The target was a cyclic nucleotide-binding domain-containing protein from Rhodobacterales.

Target sequence: MQIFEDALVRDFAKGDVLFRQGDPVRSMFLISAGSVALERPLKDGGLLTLQVAGPGAALAEASLFAETYHCDAVARSDAYVAVLSRAKFVAALRQWPDASMSLVEMHAKAVQAQRAD

Starting nanobody, numbered sequentially along its chain: QVQLQESGGGLVQAGGSLRLSCVASGRLFGFPLTVWFRQAPGKERKFVAAILGRRTRYAESVKGRFTISRDNAKNTVHLQMNSLKPEDTAVYYCHSEDLLLLQAYWGKGTQVTVSS

The predicted pose of the binder on its target:
Amino acid sequence: MQIFEDALVRDFAKGDVLFRQGDPVRSMFLISAGSVALERPLKDGGLLTLQVAGPGAALAEASLFAETYHCDAVARSDAYVAVLSRAKFVAALRQWPDASMSLVEMHAKAVQAQRAD
Amino acid sequence: QVQLQESGGGLVQAGGSLRLSCVASGRLFGFPLTVWFRQAPGKERKFVAAILGRRTRYAESVKGRFTISRDNAKNTVHLQMNSLKPEDTAVYYCHSEDLLLLQAYWGKGTQVTVSS
């Protein structure tokens, strides 16, 4: 249980950066309040908004085993966000094999749903 | 499937107290983060208090008056609300986040009305 006691619920002001593309993946995020935009800078200086995530959305879970983040995450509003250590999250999955199996099942179902198209 | 149910709302006079409860049914993996929000008519949902393990956090407007606590044996989170003011009138929502499965759940809300 101490694994998640270091998780912080942090305030982010509108415009604050949660992570940038290319930064080492050290944290995962779960939005409790407000909104966060996932963005990718374009070569012409423009900005592509990939997603605007709101309460209940997880950020960077798809990067769990990646080395770096693949986009920027920027608070679109004042936001209240749980910040989880990647290393502690992975360690917790090893302590809770039922949770690990639930994540595998969720991903397997998502893949099968795409194939049924 | 996790479901959250809030209880303990009602009508109370200013200066009074209420104790809200949020009971989770179903299986929560890991150590869940539980957050109380409130929503006054015509306004956005606003943060009130959060608990994760032994750590608690409060909105500035409720510090010293509200206390969040957790009963792990009953899978229940409480919000003790003292010195209630009319501006505390809102629907209070329980929100729980399973930090291991990265899943979030909402209750349906319980009305708190504080009269002058």

All structures and binding changes reported here were predicted, not measured.

Binding was evaluated for Phe31Trp + Leu99Tyr + Ala104Leu, which was predicted to hurt it relative to the starting design. These mutations enlarged one side chain in CDR1 and two in CDR3. Neither design settled into a reliable pose, so contacts could not explain the decline, and the starting design remained the current lead.

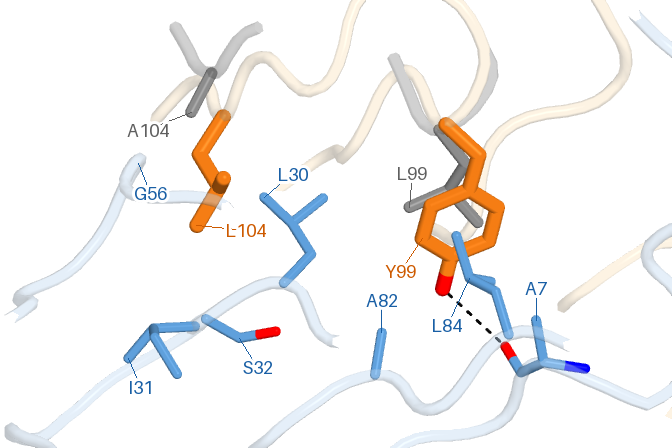
Leu99Tyr and Ala104Leu near target Leu30, Gly56 and Leu84, with old side chains in gray, new ones in orange and target residues in blue. In every panel, a dashed line is a polar contact in that particular model; the text counts only contacts that most of the models share.

The modeled complex suggested that Arg27Gln + Pro32Phe + Leu33Gln, all in CDR1, greatly tightened binding. A defined pose emerged, in which Gln33 hydrogen-bonded to the backbone of target Ala7 and Val9 and lay against Leu8 and Val9. Gln27 and Phe32 made no lasting contact. Glutamine's amide can pair with exposed backbone as leucine cannot, a plausible but unisolated source of the gain. This variant became the current lead.

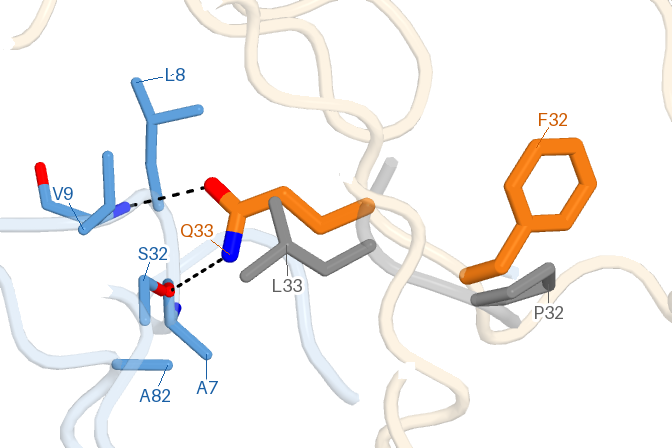
Leu33Gln and Pro32Phe near target Ala7, Leu8 and Val9.

Judged against the current lead, the predicted hold of Arg57Tyr + Leu99Tyr + Leu100Arg was far looser, with no dependable pose. In CDR2, Arg57 had formed a salt bridge with target Asp11 and a hydrogen bond to the Val9 backbone. Leu99 had touched target Phe4 and Leu84, and Leu100 target Phe4, Ala92, Leu93 and Ala99. Removing the salt bridge and putting charge into a nonpolar patch could both have been costly.

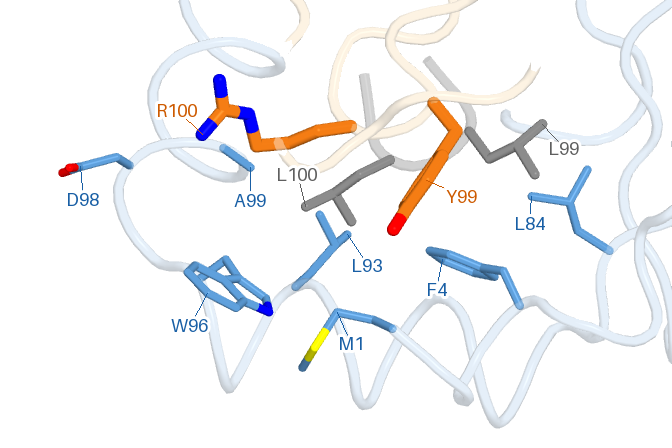
Leu100Arg and Leu99Tyr, overlaid on the earlier design's pose, near target Phe4, Leu84 and Leu93.

Val35Tyr + Leu101His + Leu102Phe was predicted to reduce affinity sharply, and the pose became uncertain. Val35 had only grazed target Val9, Leu101 had rested on target Ala99, and Leu102 had nestled among target Met28, Ala58, Glu61 and Phe89. Three new rings may have been hard to accommodate.

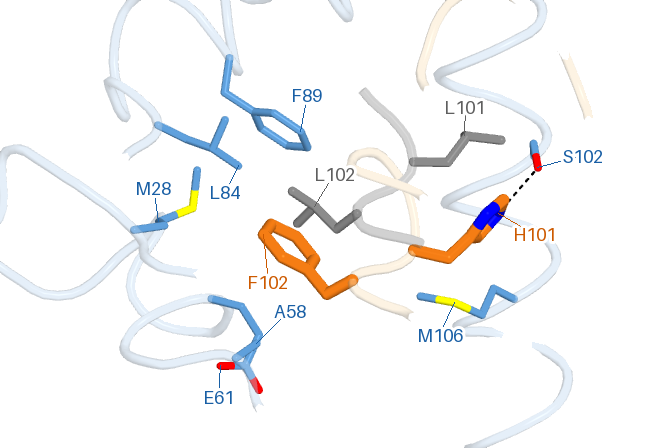
Leu102Phe and Leu101His near target Met28, Phe89 and Ser102.

Binding was computed for Arg54Leu + Arg57Glu + Leu102Met, which hurt it severely and left no reliable pose. Arg54 had been marginal, and methionine kept position 102 nonpolar. The likeliest problem was the charge reversal at 57, which would replace attraction to target Asp11 with repulsion.

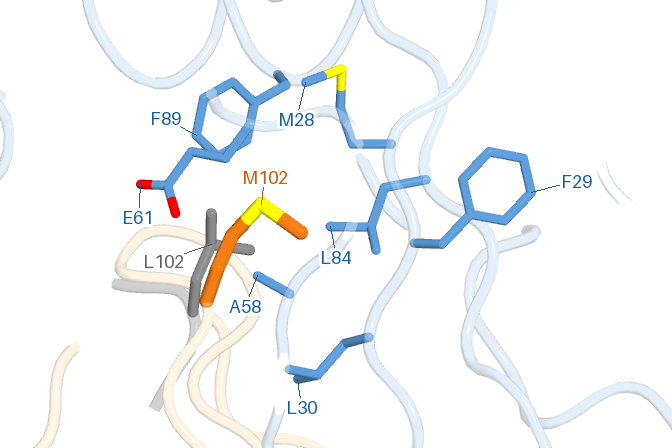
Leu102Met near target Met28, Ala58 and Phe89.

Modeling suggested that Arg57Ser + Leu101Met + Leu102Trp greatly loosened binding, again without a settled pose. Serine is short and uncharged, so it could not reproduce the salt bridge to target Asp11, although the two CDR3 mutations may have shared the blame.

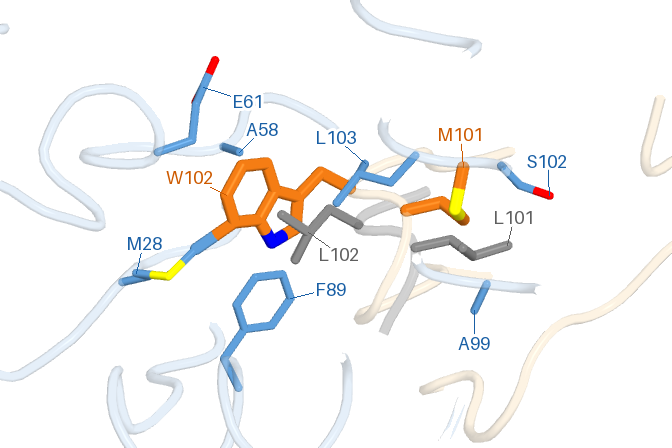
Leu102Trp and Leu101Met near target Met28, Phe89 and Ala99.

Against the current lead, the modeled grip of Leu52Ile + Arg54Leu + Glu97Pro was neither firmer nor looser. Ile52 kept leucine's contacts with target Glu5 and Leu8, exchanging Ala7 for Phe4, while position 54 stayed peripheral. Glu97 had touched target Leu30 and hydrogen-bonded to Ser32; Pro97 met target Ala82 instead, and the binder's His95 took up a bond to Ser32. Gains and losses apparently balanced, and the current lead was kept.

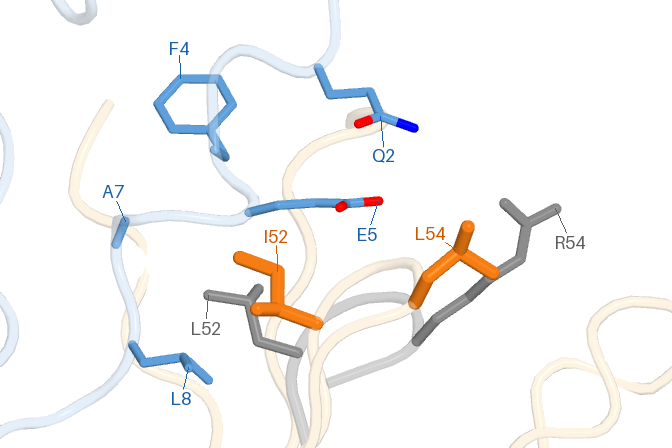
Leu52Ile and Arg54Leu near target Phe4, Glu5 and Leu8.

Leu52Val + Glu97Asp + Leu99Trp was predicted to reduce affinity greatly, and no pose could be trusted. The first two mutations shortened side chains that had reached target Leu8 and Ser32, respectively. The third put a bulky indole where leucine had fitted against target Phe4 and Leu84, possibly crowding that spot.

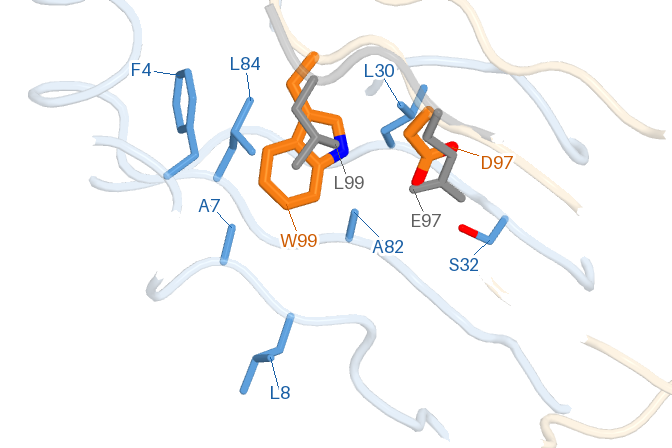
Leu99Trp and Glu97Asp near target Phe4, Ser32 and Leu84.

Evaluation of Phe31Asp + Val35Thr + Ala50Val predicted serious harm to binding, with no clear pose. Val35 and Ala50 had scarcely met the target, whereas Phe31 had packed against its Ile3, Phe4 and Trp96. A carboxylate was probably a poor match for that hydrophobic cluster.

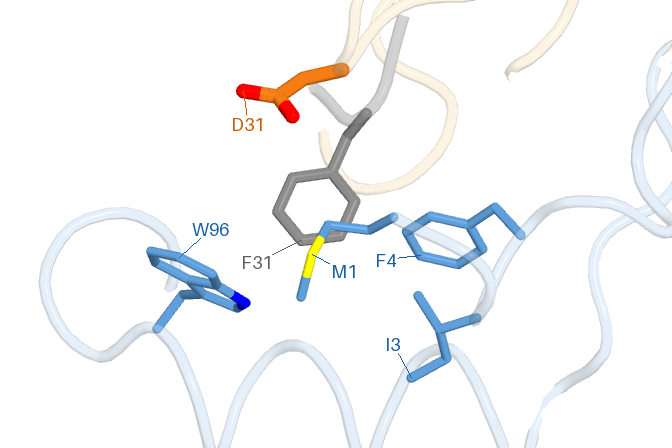
Phe31Asp, overlaid on the earlier design's pose, near target Ile3, Phe4 and Trp96.

The modeled complex indicated that Leu52Arg + Leu100Phe + Ala104Thr loosened binding. Arg52 hydrogen-bonded to the backbone of target Phe4 and Glu5 but gave up Ala7 and Leu8. Phe100 left target Phe4 and reached Ser100 and Leu103, while Thr104 settled against target Leu30 and Gly56. The binder's Phe31, Leu101 and Leu102 all lost contacts, suggesting that the new interactions came at the expense of existing packing.

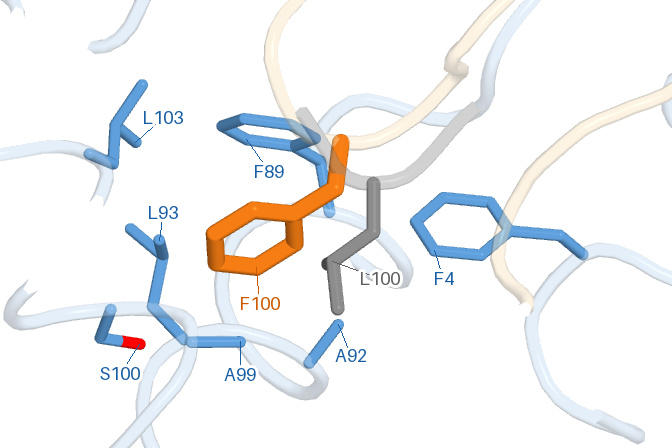
Leu100Phe near target Phe4, Ala92, Leu93 and Leu103.

Judged against the current lead, the predicted hold of Phe29Ser + Arg55Lys + Glu97Leu was firmer. Position 29 made no stable contact before or after. Lys55 still lay against target Glu5 but lacked arginine's hydrogen bond to that backbone and its salt bridge with Asp6. Leu97 packed against target Leu30 and Ser32, and the binder's His95 supplied the hydrogen bond to Ser32 in place of Glu97. Removing a charge beside Leu30 while preserving that bond may have outweighed the losses, though no mutation was tested alone. This variant became the current lead.

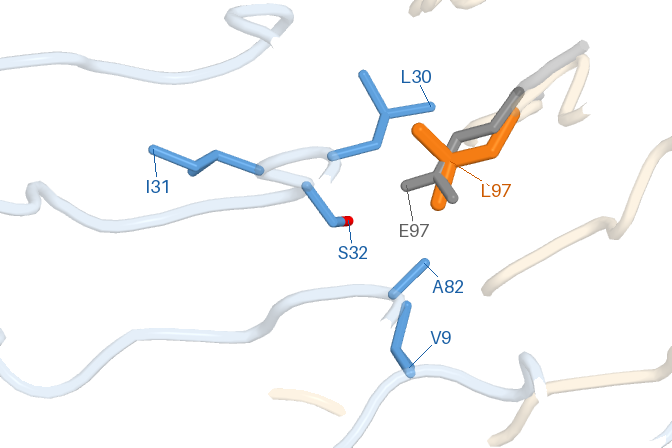
Glu97Leu near target Leu30, Ser32 and Ala82.

Gln33Ile + Lys55Arg + Leu99Tyr was predicted to reduce affinity substantially. Ile33 still touched target Leu8 but lost the hydrogen bonds to the Ala7 and Val9 backbone. Arg55 restored the salt bridge with target Asp6, and Tyr99 added packing and its own bond to the target's Ala7 backbone. These additions did not rescue the variant, hinting that glutamine's bonds were hard to replace.

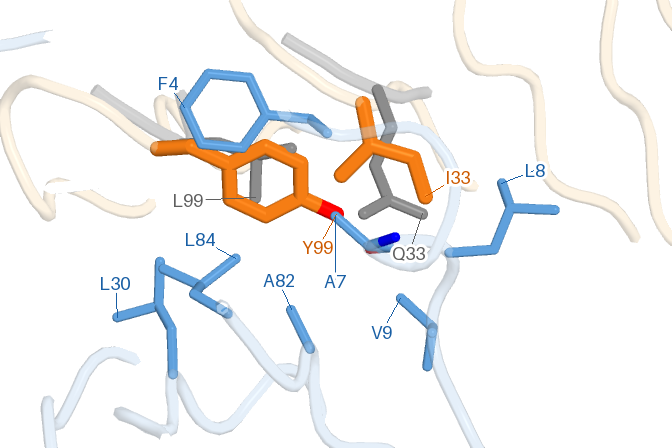
Leu99Tyr and Gln33Ile near target Ala7, Val9 and Leu84.

Binding was modeled for Leu52Asn + Thr56Asn + Leu102Trp, which hurt it. Asn52 gained a hydrogen bond to the target's Glu5 backbone but retained packing only with Leu8, and position 56 remained marginal. Trp102 kept all of leucine's partners and added target Leu30. Tryptophan could therefore fit, and thinner packing at 52 offered one possible explanation for the decline.

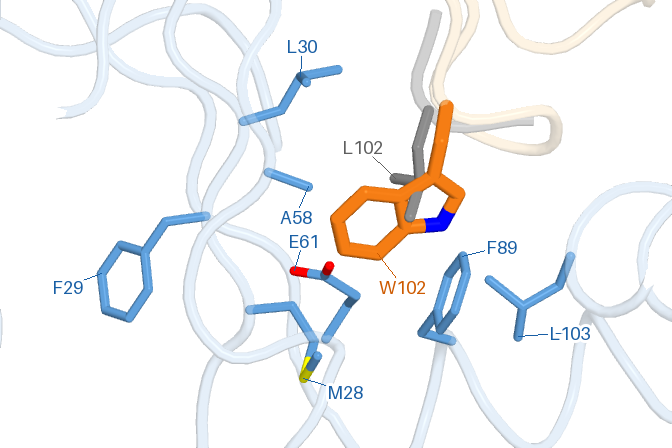
Leu102Trp near target Met28, Leu30, Glu61 and Phe89.

The model suggested that Phe31Ser + Leu100Ser + Leu102Ile greatly loosened binding. Ser31 lost target Met1 and Ile3. Ser100 kept only target Trp96, where leucine had also covered Phe4, Ala92 and Ala99. Ile102, which branches closer to the backbone, left target Met28, Ala58 and Glu61, touching just Leu30 and Phe89. Depleted hydrophobic packing at all three sites probably accounted for the drop.

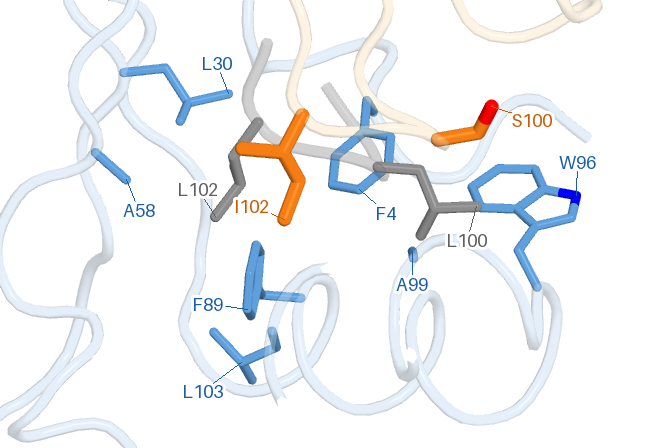
Leu102Ile and Leu100Ser near target Leu30, Phe89 and Trp96.

Beside the current lead, the computed hold of Phe31Tyr + Leu52Arg + Leu101Pro was much looser, and the pose was unresolved. The mutations added a hydroxyl to the ring facing target Phe4 and Trp96, put a charge near target Leu8, and constrained the CDR3 backbone beside target Ala99. Any of these might have disturbed the fit.

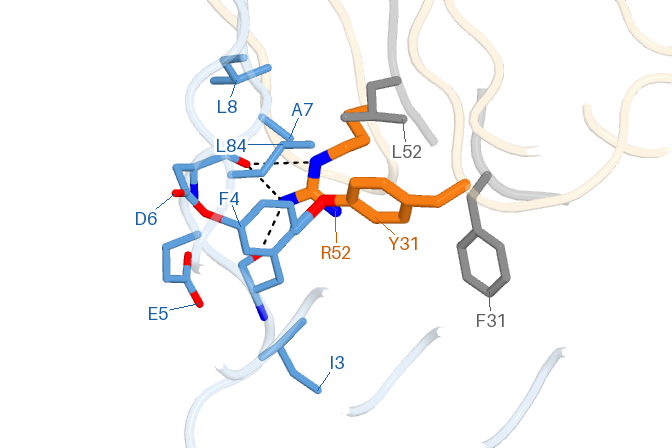
Leu52Arg and Phe31Tyr near target Ile3, Phe4, Glu5 and Leu8.

Leu99Tyr + Leu100Phe + Leu101Ile was predicted to reduce affinity steeply. Tyr99 again hydrogen-bonded to the target's Ala7 backbone, and Ile101 shifted from target Ala99 to Ser102. Neither Tyr99 nor Phe100 touched target Phe4, which both leucines had done, and the binder's Phe31 lost target Ile3. The larger rings seemed to disrupt packing around the target's N-terminus.

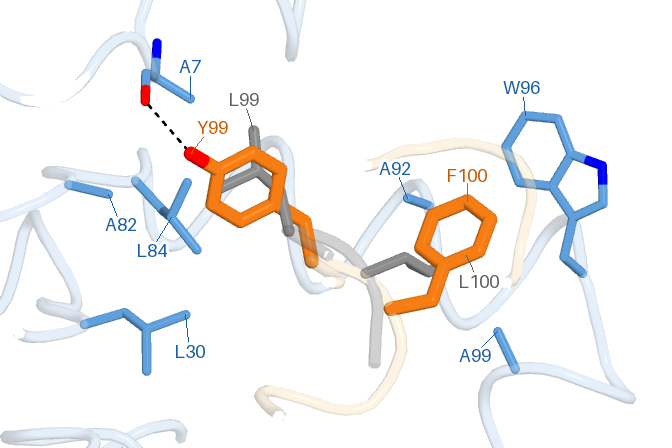
Leu100Phe and Leu99Tyr near target Ala7, Leu84, Ala92 and Trp96.

Binding was evaluated for Leu28Arg + Ser29Phe + Lys55Arg, which was predicted neither to help nor to hurt. Two previously idle CDR1 positions engaged: Arg28 hydrogen-bonded to target Ser102, and Phe29 touched target Asp98 and Ala99. Arg55 moved from target Glu5 to Leu8, while the binder's Leu102 lost target Met28. The added contacts brought no apparent net benefit, so the current lead stayed.

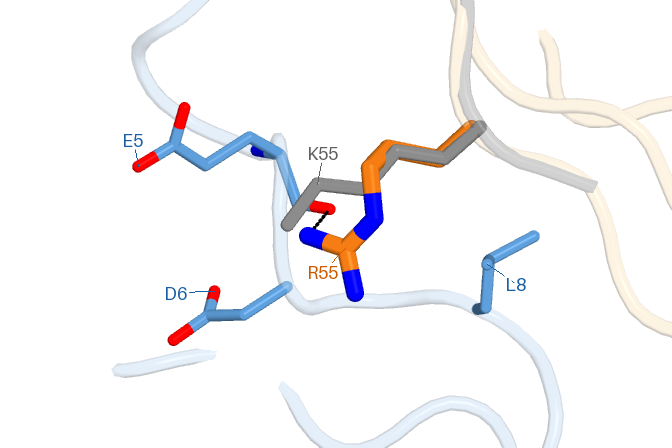
Lys55Arg near target Glu5, Asp6 and Leu8.

The modeled complex suggested that Gln27Arg + Gln33Leu + Asp98Glu greatly loosened binding. Positions 27 and 98 had little or no target contact in either design. Leu33 packed against target Leu8 and Val9 but could not make glutamine's hydrogen bonds, and the binder's Phe31 again lost target Ile3. Together with the isoleucine variant, this pointed to a need for the amide at 33.

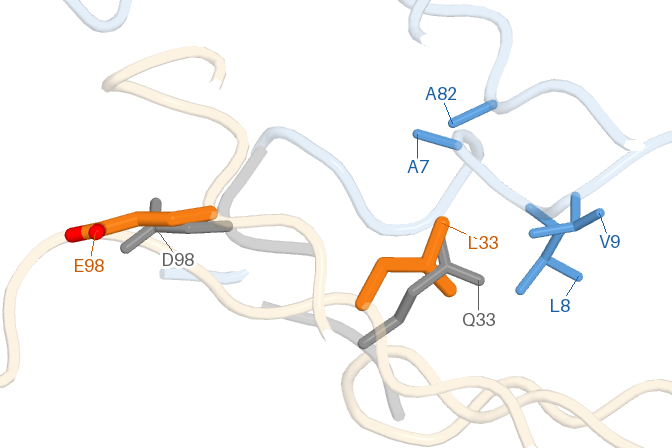
Gln33Leu and Asp98Glu near target Ala7, Leu8 and Val9.

The best design overall carried Arg27Gln + Phe29Ser + Pro32Phe + Leu33Gln + Arg55Lys + Glu97Leu. It had a confidently modeled interface and was predicted to bind far better than the start.

Final sequence: QVQLQESGGGLVQAGGSLRLSCVASGQLSGFFQTVWFRQAPGKERKFVAAILGRKTRYAESVKGRFTISRDNAKNTVHLQMNSLKPEDTAVYYCHSLDLLLLQAYWGKGTQVTVSS

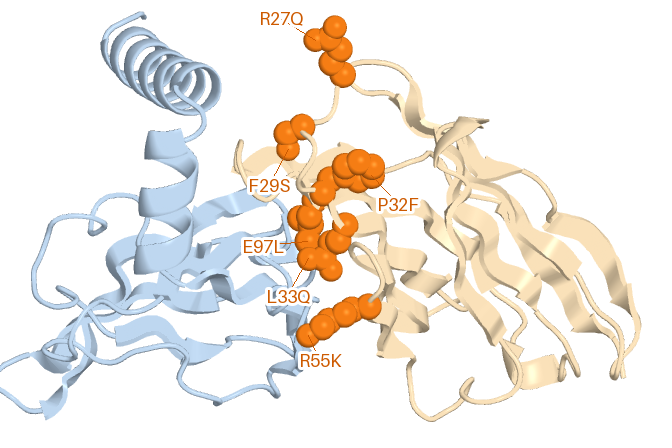
The final complex, with the target in pale blue, the binder in pale orange and side chains that differ from the start as orange spheres.

The predictions favored polar anchors combined with well-fitted hydrophobic side chains. The anchors were binder Gln33 on the target's Ala7 and Val9 backbone, Arg57 on target Asp11 and the Val9 backbone, and His95 on target Ser32. Phe31 covered the target's N-terminal residues and Trp96, and leucine or isoleucine at 52 suited target Glu5 and Leu8. In CDR3, leucines were favored at 97 against target Leu30, at 99 and 100 around target Phe4, at 101 on target Ala99, and at 102 between target Met28 and Phe89. Framework residues also took part, with Phe37 and Phe47 on target Tyr80 and Lys46 paired with target Asp78.

Because mutations came in groups, the cautions remained inferences. The predictions disfavored replacing Gln33 or Arg57, putting polar residues at 31, 52 or 100, and introducing aromatic rings at 99, 100 or 102. Extra contacts did not improve predicted binding when the anchors or the packing around target Ile3 and Phe4 were lost.